Side-chain recognition between a nanobody and a putative Vibrio quinol monooxygenase

The target was a putative quinol monooxygenase from Vibrio.

Target sequence: MSNINIIATLHTSAFSKESVRTAMKTVESLSRLEDGCIKYDLYEISEEFKGLPSTGGDFLVIETWKDQESLDRHAKSEHFLNLVSKFNEEELKITVQIINKLK

Starting nanobody, numbered sequentially along the chain: EVQLAESGGGLVEPGGSLRLSCAASGRVSGIAWMGWGRQAPGKQRELVATIFIDGEILYVDSVKGRFTISRDNAKNTVYLQMNSLKPEDTAVYYCNALYEIPPGTYGVSWGQGTQVTVSS

Structure prediction before any mutation:
Amino acid sequence: MSNINIIATLHTSAFSKESVRTAMKTVESLSRLEDGCIKYDLYEISEEFKGLPSTGGDFLVIETWKDQESLDRHAKSEHFLNLVSKFNEEELKITVQIINKLK
Amino acid sequence: EVQLAESGGGLVEPGGSLRLSCAASGRVSGIAWMGWGRQAPGKQRELVATIFIDGEILYVDSVKGRFTISRDNAKNTVYLQMNSLKPEDTAVYYCNALYEIPPGTYGVSWGQGTQVTVSS
């Protein structure tokens, strides 16, 4: 399997959350237009768990890229740089995990 | 943490040139890219230029051909050479860096900013 699957978790502050939401909707739309983007879906992490506490993060992106080259182009894209250049590390942190389907 | 210190701002007439410097300190080994943003009065902060660890460079369209970003051999300092300056370039210029905090988690550090004013 040559595809790269990613979970990106966005951590925001109380003051930045709505600004990050707005910026990420733009990034979602532009990322889906990139050559080699198979999936780029933005989610808000629910704070409500019956009997369980929330474990962290405010938004999550589920991504699938055709190959490493496509992912590298995304990480250097103007729309991704615009996103990360609007916020400092107290306003936005992004945790990235590469995931593989279990066989 | 990564700390960034800008210098080189000032007052310059239209058509003039300035060179900004940004020195990084702290945990610099985790830096993925460094660059410059700017904020004009009453406007949102915008991207200007980025230099990636592998040497690739991105400029926004409004500065292409006029601004040059570079990095010295020590890799802790980036420069922004600004030529053919216009009144529209007036802004506070901020150095920024994307860095890895723990493995897999990224954030952007910003400097305090340096004022660039282009007027006659």

All structures and outcomes described here were computed by structure prediction, and none was measured.

With the starting nanobody as the template, the first variant carried Glu56Gln/Val108Ile. In CDR2, Glu56 had formed a salt bridge with target Lys76; in CDR3, Val108 had rested on target Val84 and shared a backbone hydrogen bond with target Glu89. The pair was predicted to weaken binding. Uncharged Gln56 only grazed Lys76, while Ile108 kept Val84 but lost the backbone bond. Either change could have been responsible.

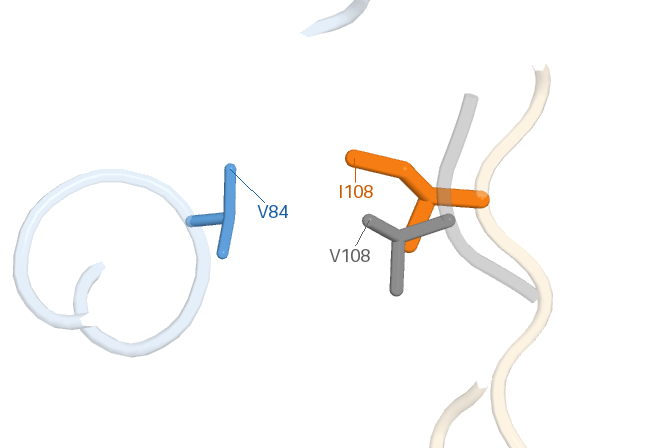
Val108Ile beside target Val84, with the earlier binder laid onto the new pose, the old side chain in gray, the new one in orange and the target in blue. Here and below, any dashes link polar atoms that lie close in one sampled model; the text follows the consensus of the predictions, so the two can differ.

Phe52Met/Leu58Thr/Ile101Ala altered CDR2 residues Phe52, which lay against target Lys76 and Leu81, and Leu58, against target Glu78 and Leu81, along with CDR3 Ile101, against target Lys93. The result was a large predicted loss. Met52 retained its partners, but Thr58 scarcely reached Leu81 and Ala101 had no stable contact. Thinner hydrophobic cover over Leu81 was a plausible cause.

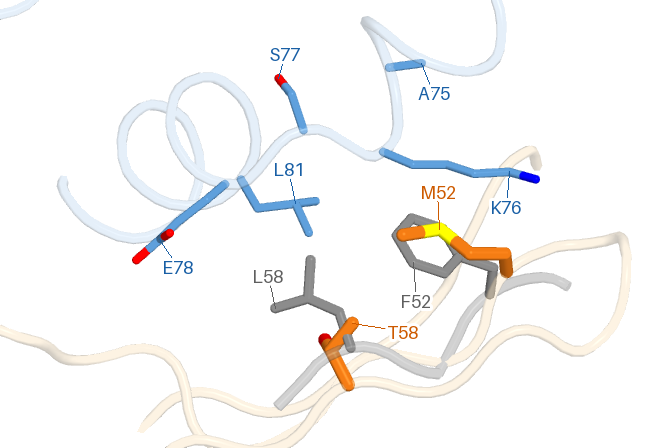
Phe52Met and Leu58Thr near target Lys76, Glu78 and Leu81.

Trp33Glu replaced a CDR1 ring that covered target Leu81 and Val84. This variant underperformed badly in silico. Glu33 only brushed Leu81, and binder Leu58 and Ile101 lost touch with target Glu78 and Lys93, respectively. A carboxylate, costly to strip of water, probably suited this nonpolar patch poorly.

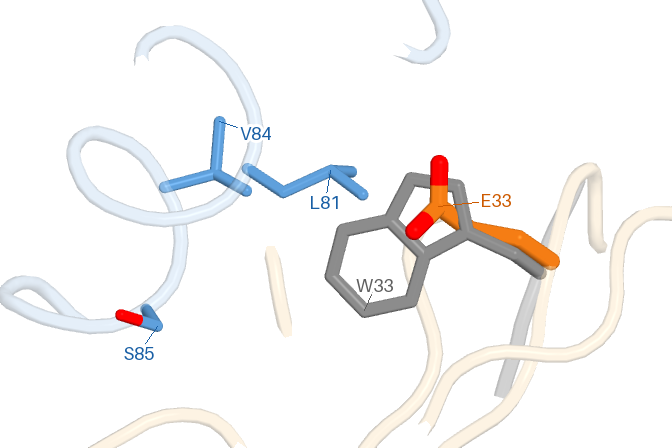
Trp33Glu with target Leu81, Val84 and Ser85.

Phe52Asn/Tyr106Val/Val108Leu changed Phe52 over target Lys76 and Leu81, Val108 on target Val84, and CDR3 Tyr106, which lay on target Val96 and hydrogen-bonded through its backbone to target Ile94. The combination was predicted to be strongly deleterious. No reliable binding arrangement emerged, so the new contacts could not be assessed, although removing aromatic rings from both loops may have been too costly.

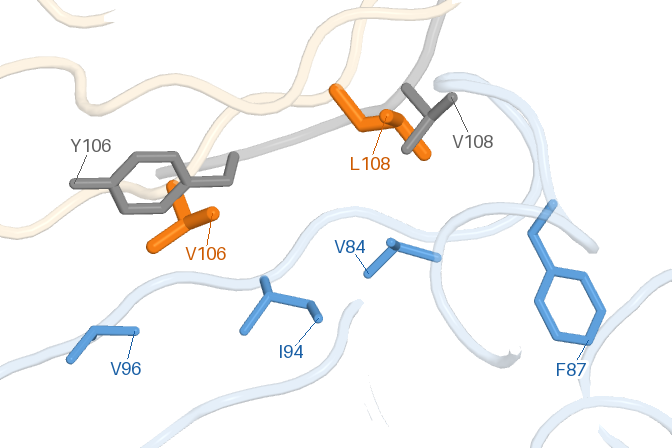
Val108Leu and Tyr106Val with target Val84, Phe87, Ile94 and Val96.

In Thr50Leu/Gly107Asp, the original CDR2 threonine had touched target Leu81, and the CDR3 glycine had skirted target Glu89 and Leu92. Binding was predicted to weaken greatly, and the nanobody could not be placed with confidence. Crowding at Leu81 and repulsion between the new aspartate and Glu89 were both possible explanations.

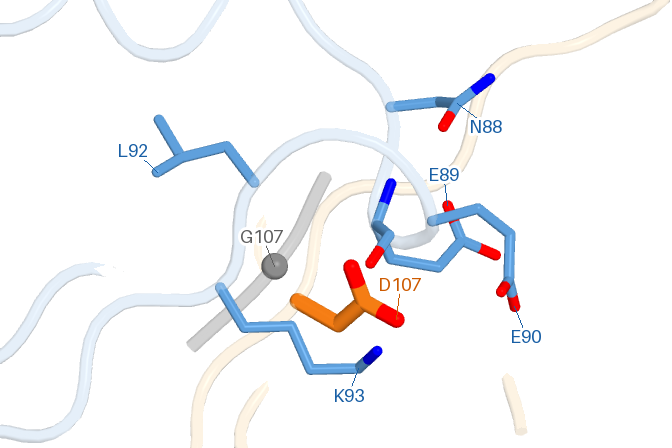
Gly107Asp near target Glu89 and Leu92, with the variant laid onto the earlier design's pose.

Leu58Ile/Tyr99Phe changed the leucine on target Glu78 and Leu81 and a CDR3 tyrosine that only just met target Glu89. A predicted loss followed. Phe99 settled against Glu89, but Ile58 contacted target Lys76 in place of the leucine's partners, and binder Thr50 also left Leu81. The differently branched isoleucine may have covered Leu81 less well.

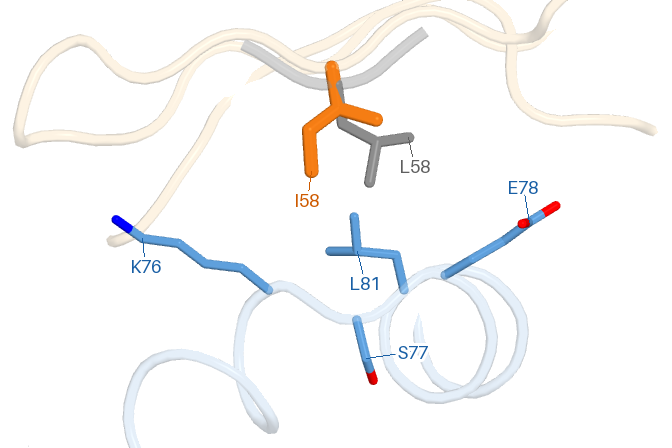
Leu58Ile with target Lys76, Glu78 and Leu81.

Phe52Leu changed only the ring spanning target Lys76 and Leu81. It was predicted to weaken binding severely. Leu52 kept Lys76 but lost Leu81, as did framework Leu47, and new polar contacts from framework Arg45 to target Lys86 and Glu91 did not compensate. Hydrophobicity alone seemed insufficient at position 52, where the broad, flat ring probably mattered.

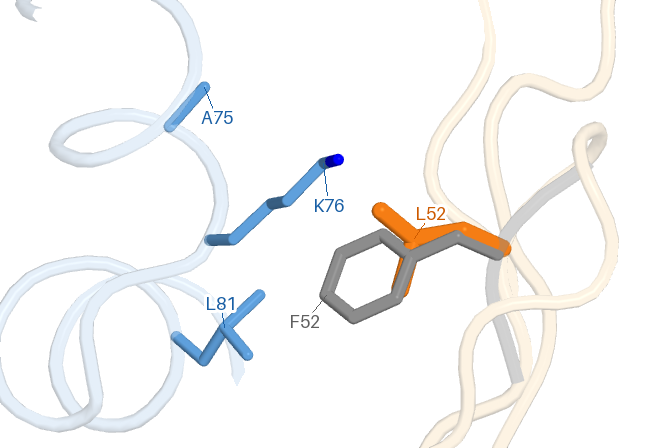
Phe52Leu with target Ala75, Lys76 and Leu81.

Tyr106Asp replaced the residue that covered target Val96 and paired with the backbone of target Ile94. The predicted loss was large, and no dependable pose was found. A short, charged side chain was presumably a poor partner for this hydrophobic stretch of target strand.

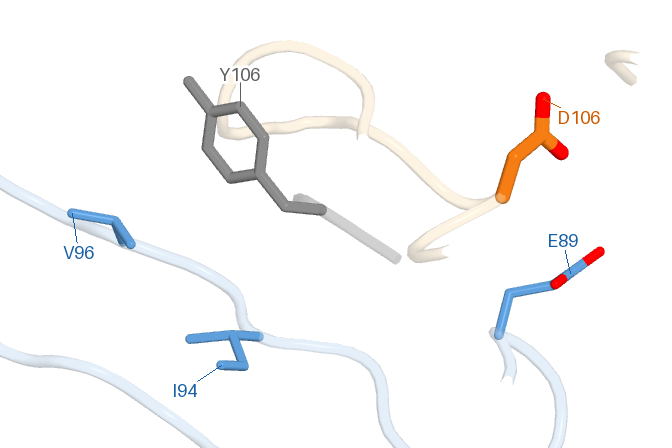
Tyr106Asp near target Glu89, Ile94 and Val96, with the variant laid onto the earlier design's pose.

Leu58Tyr/Tyr99Leu revisited the leucine on target Glu78 and Leu81 and the tyrosine at the edge of target Glu89. Together the mutations were predicted to be neutral, and the template stayed unchanged. Tyr58 preserved the packing and added a hydrogen bond to Glu78, while Leu99 made no lasting contact. Position 58 apparently had room for a ring, though opposing effects could have cancelled.

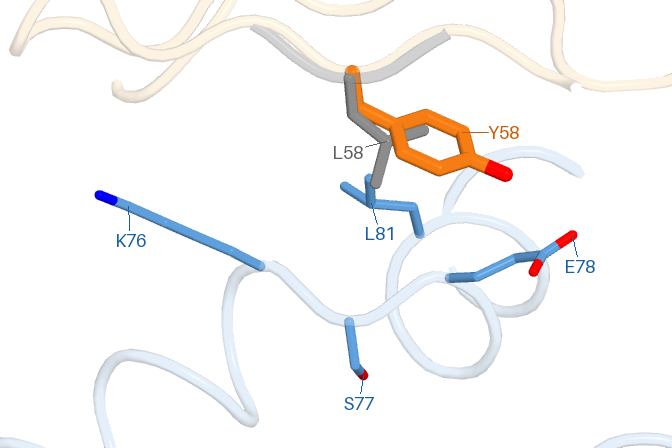
Leu58Tyr with target Lys76, Glu78 and Leu81.

Thr50Met/Leu58Glu altered CDR2 residues that both touched target Leu81, with Leu58 also meeting target Glu78. The variant fell far below the template in silico. Met50 still reached Leu81, but Glu58 had no persistent partner. Exchanging a hydrophobic contact for a negative charge near Glu78 was a likely liability, although Met50 may have contributed.

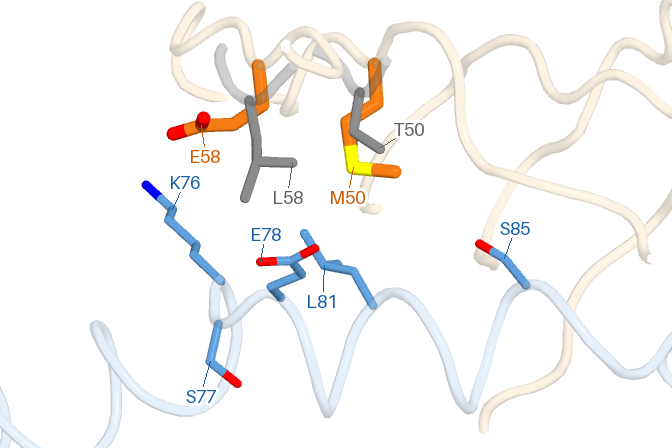
Leu58Glu and Thr50Met with target Glu78, Leu81 and Ser85.

Gly104Ser/Thr105Ser lay in CDR3, where Gly104 shared a backbone hydrogen bond with target Val96, and Thr105 leaned on target Lys93 and hydrogen-bonded to target Thr95. These modest substitutions were predicted to be highly deleterious. Ser104 kept its backbone bond, but Ser105 barely met Thr95, and binder Val108 lost its bond to target Glu89. The glycine's conformational freedom or the threonine's methyl group may have helped seat the loop.

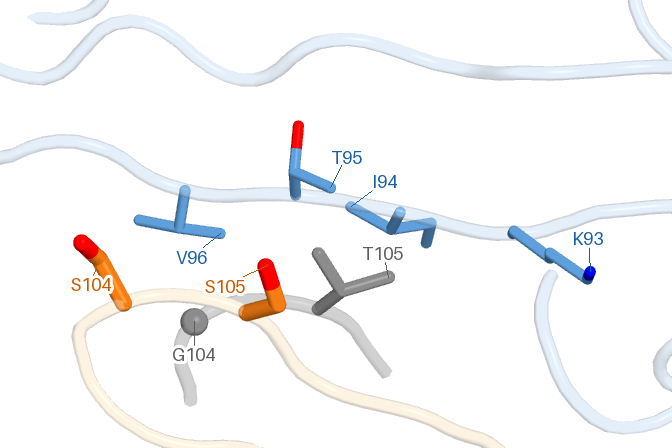
Gly104Ser and Thr105Ser along target Lys93, Ile94, Thr95 and Val96.

Ile101Ser shortened the CDR3 side chain lying against target Lys93. Predicted binding was essentially unchanged, and the mutation was not adopted. Ser101 made no stable contact, which suggested that this packing was dispensable and that its disappearance explained little of the earlier losses.

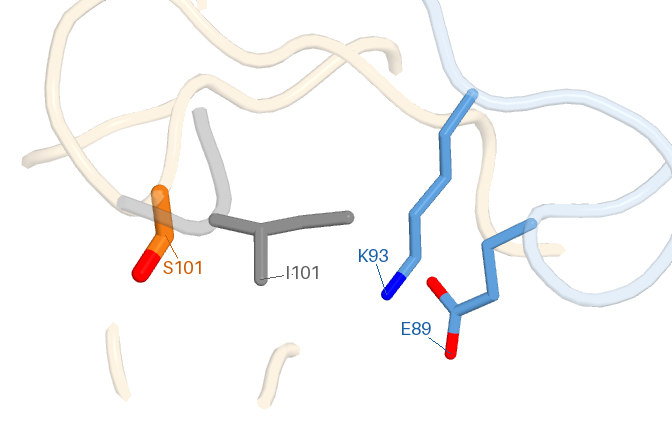
Ile101Ser near target Glu89 and Lys93.

Thr105Pro/Tyr106Leu changed the threonine engaging target Lys93 and Thr95 and the tyrosine engaging target Ile94 and Val96. A steep predicted loss resulted. Pro105 retained Lys93 and Leu106 kept the backbone bond to Ile94, but the Thr95 bond and Val96 packing disappeared, as did the bond from binder Gly104 to Val96. Proline may have distorted the strand pairing, while leucine offered less surface than the ring.

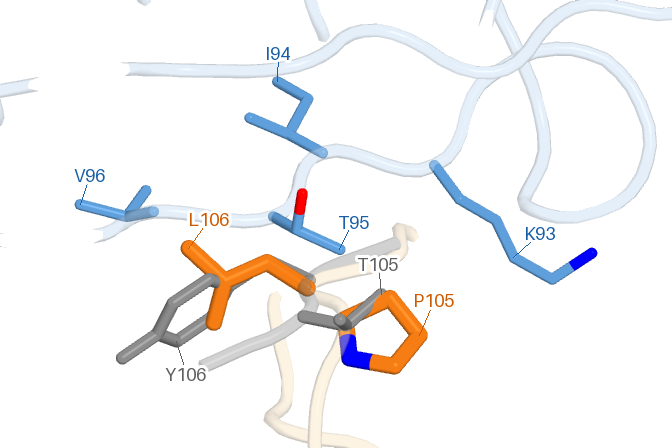
Tyr106Leu and Thr105Pro along target Lys93, Ile94, Thr95 and Val96.

Tyr106Arg put a long, positive side chain in place of the tyrosine on target Ile94 and Val96. It was predicted to weaken binding sharply. Arg106 made only glancing contact with Ile94, and binder Thr105 lost its hydrogen bond to target Thr95. With neither charge tolerated, the ring appeared to help hold CDR3 against the strand.

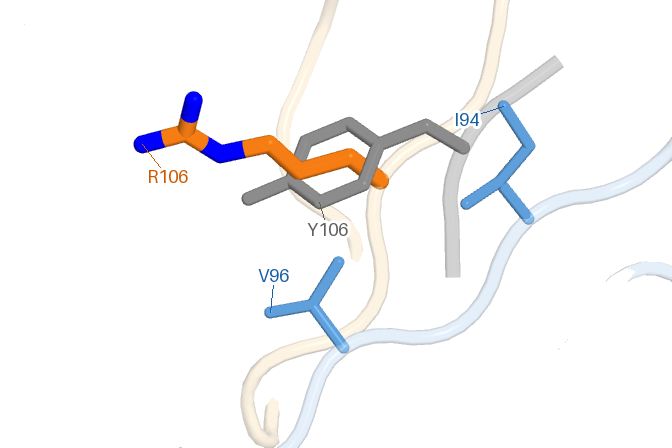
Tyr106Arg with target Ile94 and Val96.

Tyr99His changed the CDR3 residue that had hardly touched target Glu89. The mutation was predicted to strengthen binding, and this variant became the template. His99 formed a hydrogen bond to Glu89. Its compact ring probably placed a donor where tyrosine had not, an interaction unavailable to the phenylalanine and leucine side chains tried earlier.

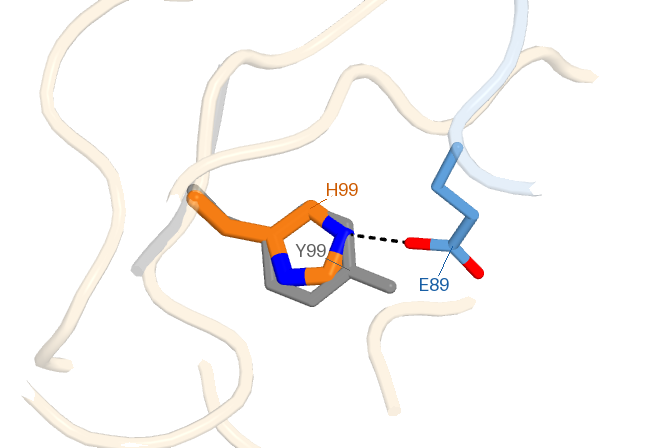
Tyr99His with target Glu89.

On this new template, Phe52Asp/Asn96Tyr replaced the ring on target Lys76 and Leu81 and a CDR3 asparagine in marginal contact with target Ser85. The pair underperformed by a wide margin in silico. Asp52 formed a salt bridge with Lys76 and Tyr96 packed against Ser85, but position 52 no longer covered Leu81. As Phe52Leu had also suggested, the ring was probably worth more than the contacts gained.

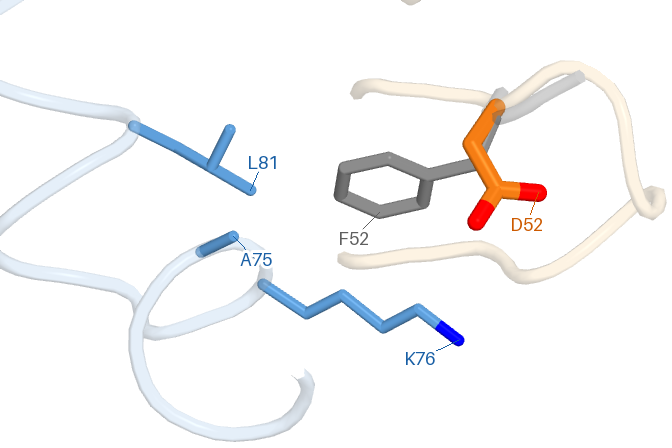
Phe52Asp with target Ala75, Lys76 and Leu81.

Leu58Phe/Leu98Phe/Val108Thr combined changes to Leu58 on target Glu78 and Leu81, CDR3 Leu98, which had no regular partner, and Val108 on target Val84. The variant outperformed the template in silico and replaced it. Phe58 kept the leucine's partners, and Phe98 reached target Phe80 and Val84. Thr108 hydrogen-bonded to the Val84 backbone while preserving the backbone bond to target Glu89, and framework Trp110 gained packing on target Lys86 and Phe87. Fuller cover of the helix and the added hydrogen bond probably helped, but no mutation could be credited individually.

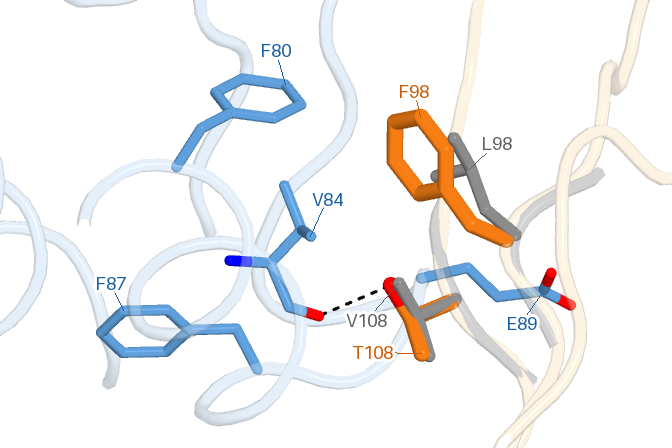
Val108Thr and Leu98Phe with target Phe80, Val84, Phe87 and Glu89.

Glu56Asp shortened the CDR2 side chain that was salt-bridged to target Lys76. It was predicted to be neutral, and Glu56 was retained. Asp56 preserved both the packing and the salt bridge, suggesting that the flexible lysine could accommodate either length of acid.

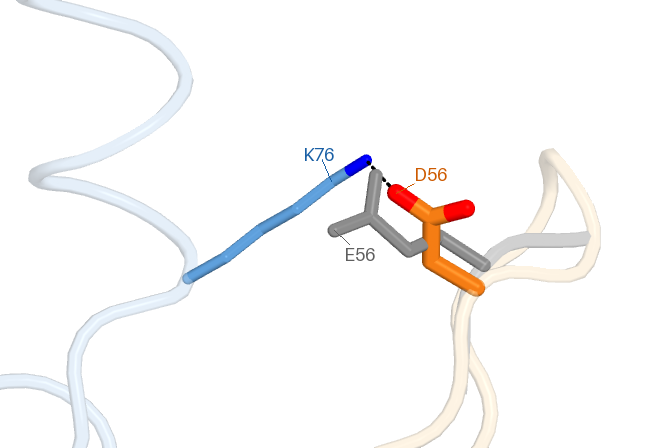
Glu56Asp with target Lys76.

Trp33His/Pro102Arg replaced the CDR1 ring on target Leu81 and Val84 and a CDR3 proline with no consistent target contact. This gave a predicted gain, and both mutations entered the template. His33 packed on Leu81 alone, and Arg102 found no steady partner. Elsewhere, binder Leu47 gained packing on target Ser85 and binder Tyr106 on target Val96, while Trp110 traded its packing on target Lys86 and Phe87 for a hydrogen bond to the Phe87 backbone. Unlike glutamate, histidine kept a ring on Leu81, but the contacts did not clearly explain the gain or assign it to either mutation.

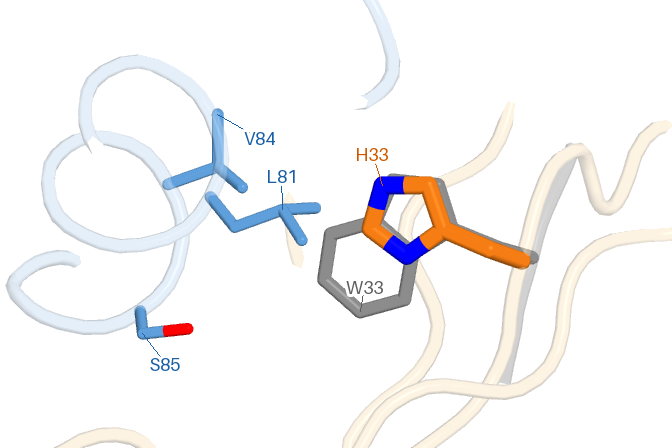
Trp33His with target Leu81, Val84 and Ser85.

This last template was the best design overall, carrying Trp33His/Leu58Phe/Leu98Phe/Tyr99His/Pro102Arg/Val108Thr. Its interface was modelled with confidence, and it far outperformed the starting nanobody in silico.

Final sequence: EVQLAESGGGLVEPGGSLRLSCAASGRVSGIAHMGWGRQAPGKQRELVATIFIDGEIFYVDSVKGRFTISRDNAKNTVYLQMNSLKPEDTAVYYCNAFHEIRPGTYGTSWGQGTQVTVSS

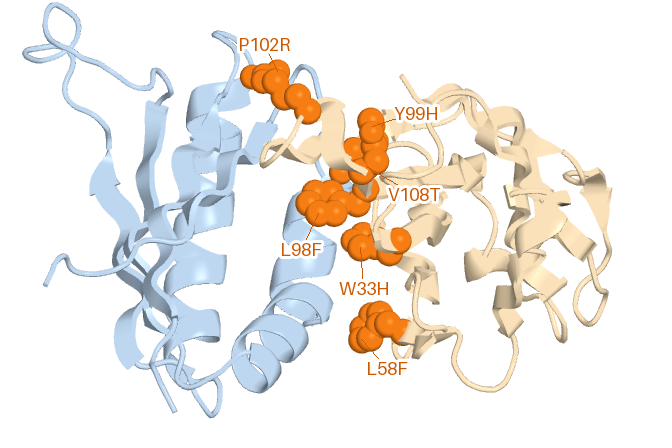
The final complex, with the target in pale blue, the binder in pale orange and the side chains that differ from the start as orange spheres.

The predictions favored a binder that covered the target helix at Phe80, Leu81 and Val84 with rings. Phenylalanine at binder position 52 had the clearest support, with phenylalanines at 58 and 98 and histidine at 33 succeeding in combinations. Along the target strand from Lys93 to Val96, they favored keeping binder Gly104, Thr105 and especially Tyr106, which joined backbone pairing to side-chain packing. Around these surfaces, the favored polar partners were an acid of either length at binder 56 for target Lys76, histidine at 99 for target Glu89 and, less certainly, threonine at 108 for the target Val84 backbone. Binder position 101 tolerated a small side chain.

The predictions disfavored losing the ring at binder 52 or 106, an acid at 33, and either charge at 106. On the evidence of combined mutations only, they also argued against threonine, isoleucine or glutamate at 58, larger side chains at 50 or 108, and aspartate at 107.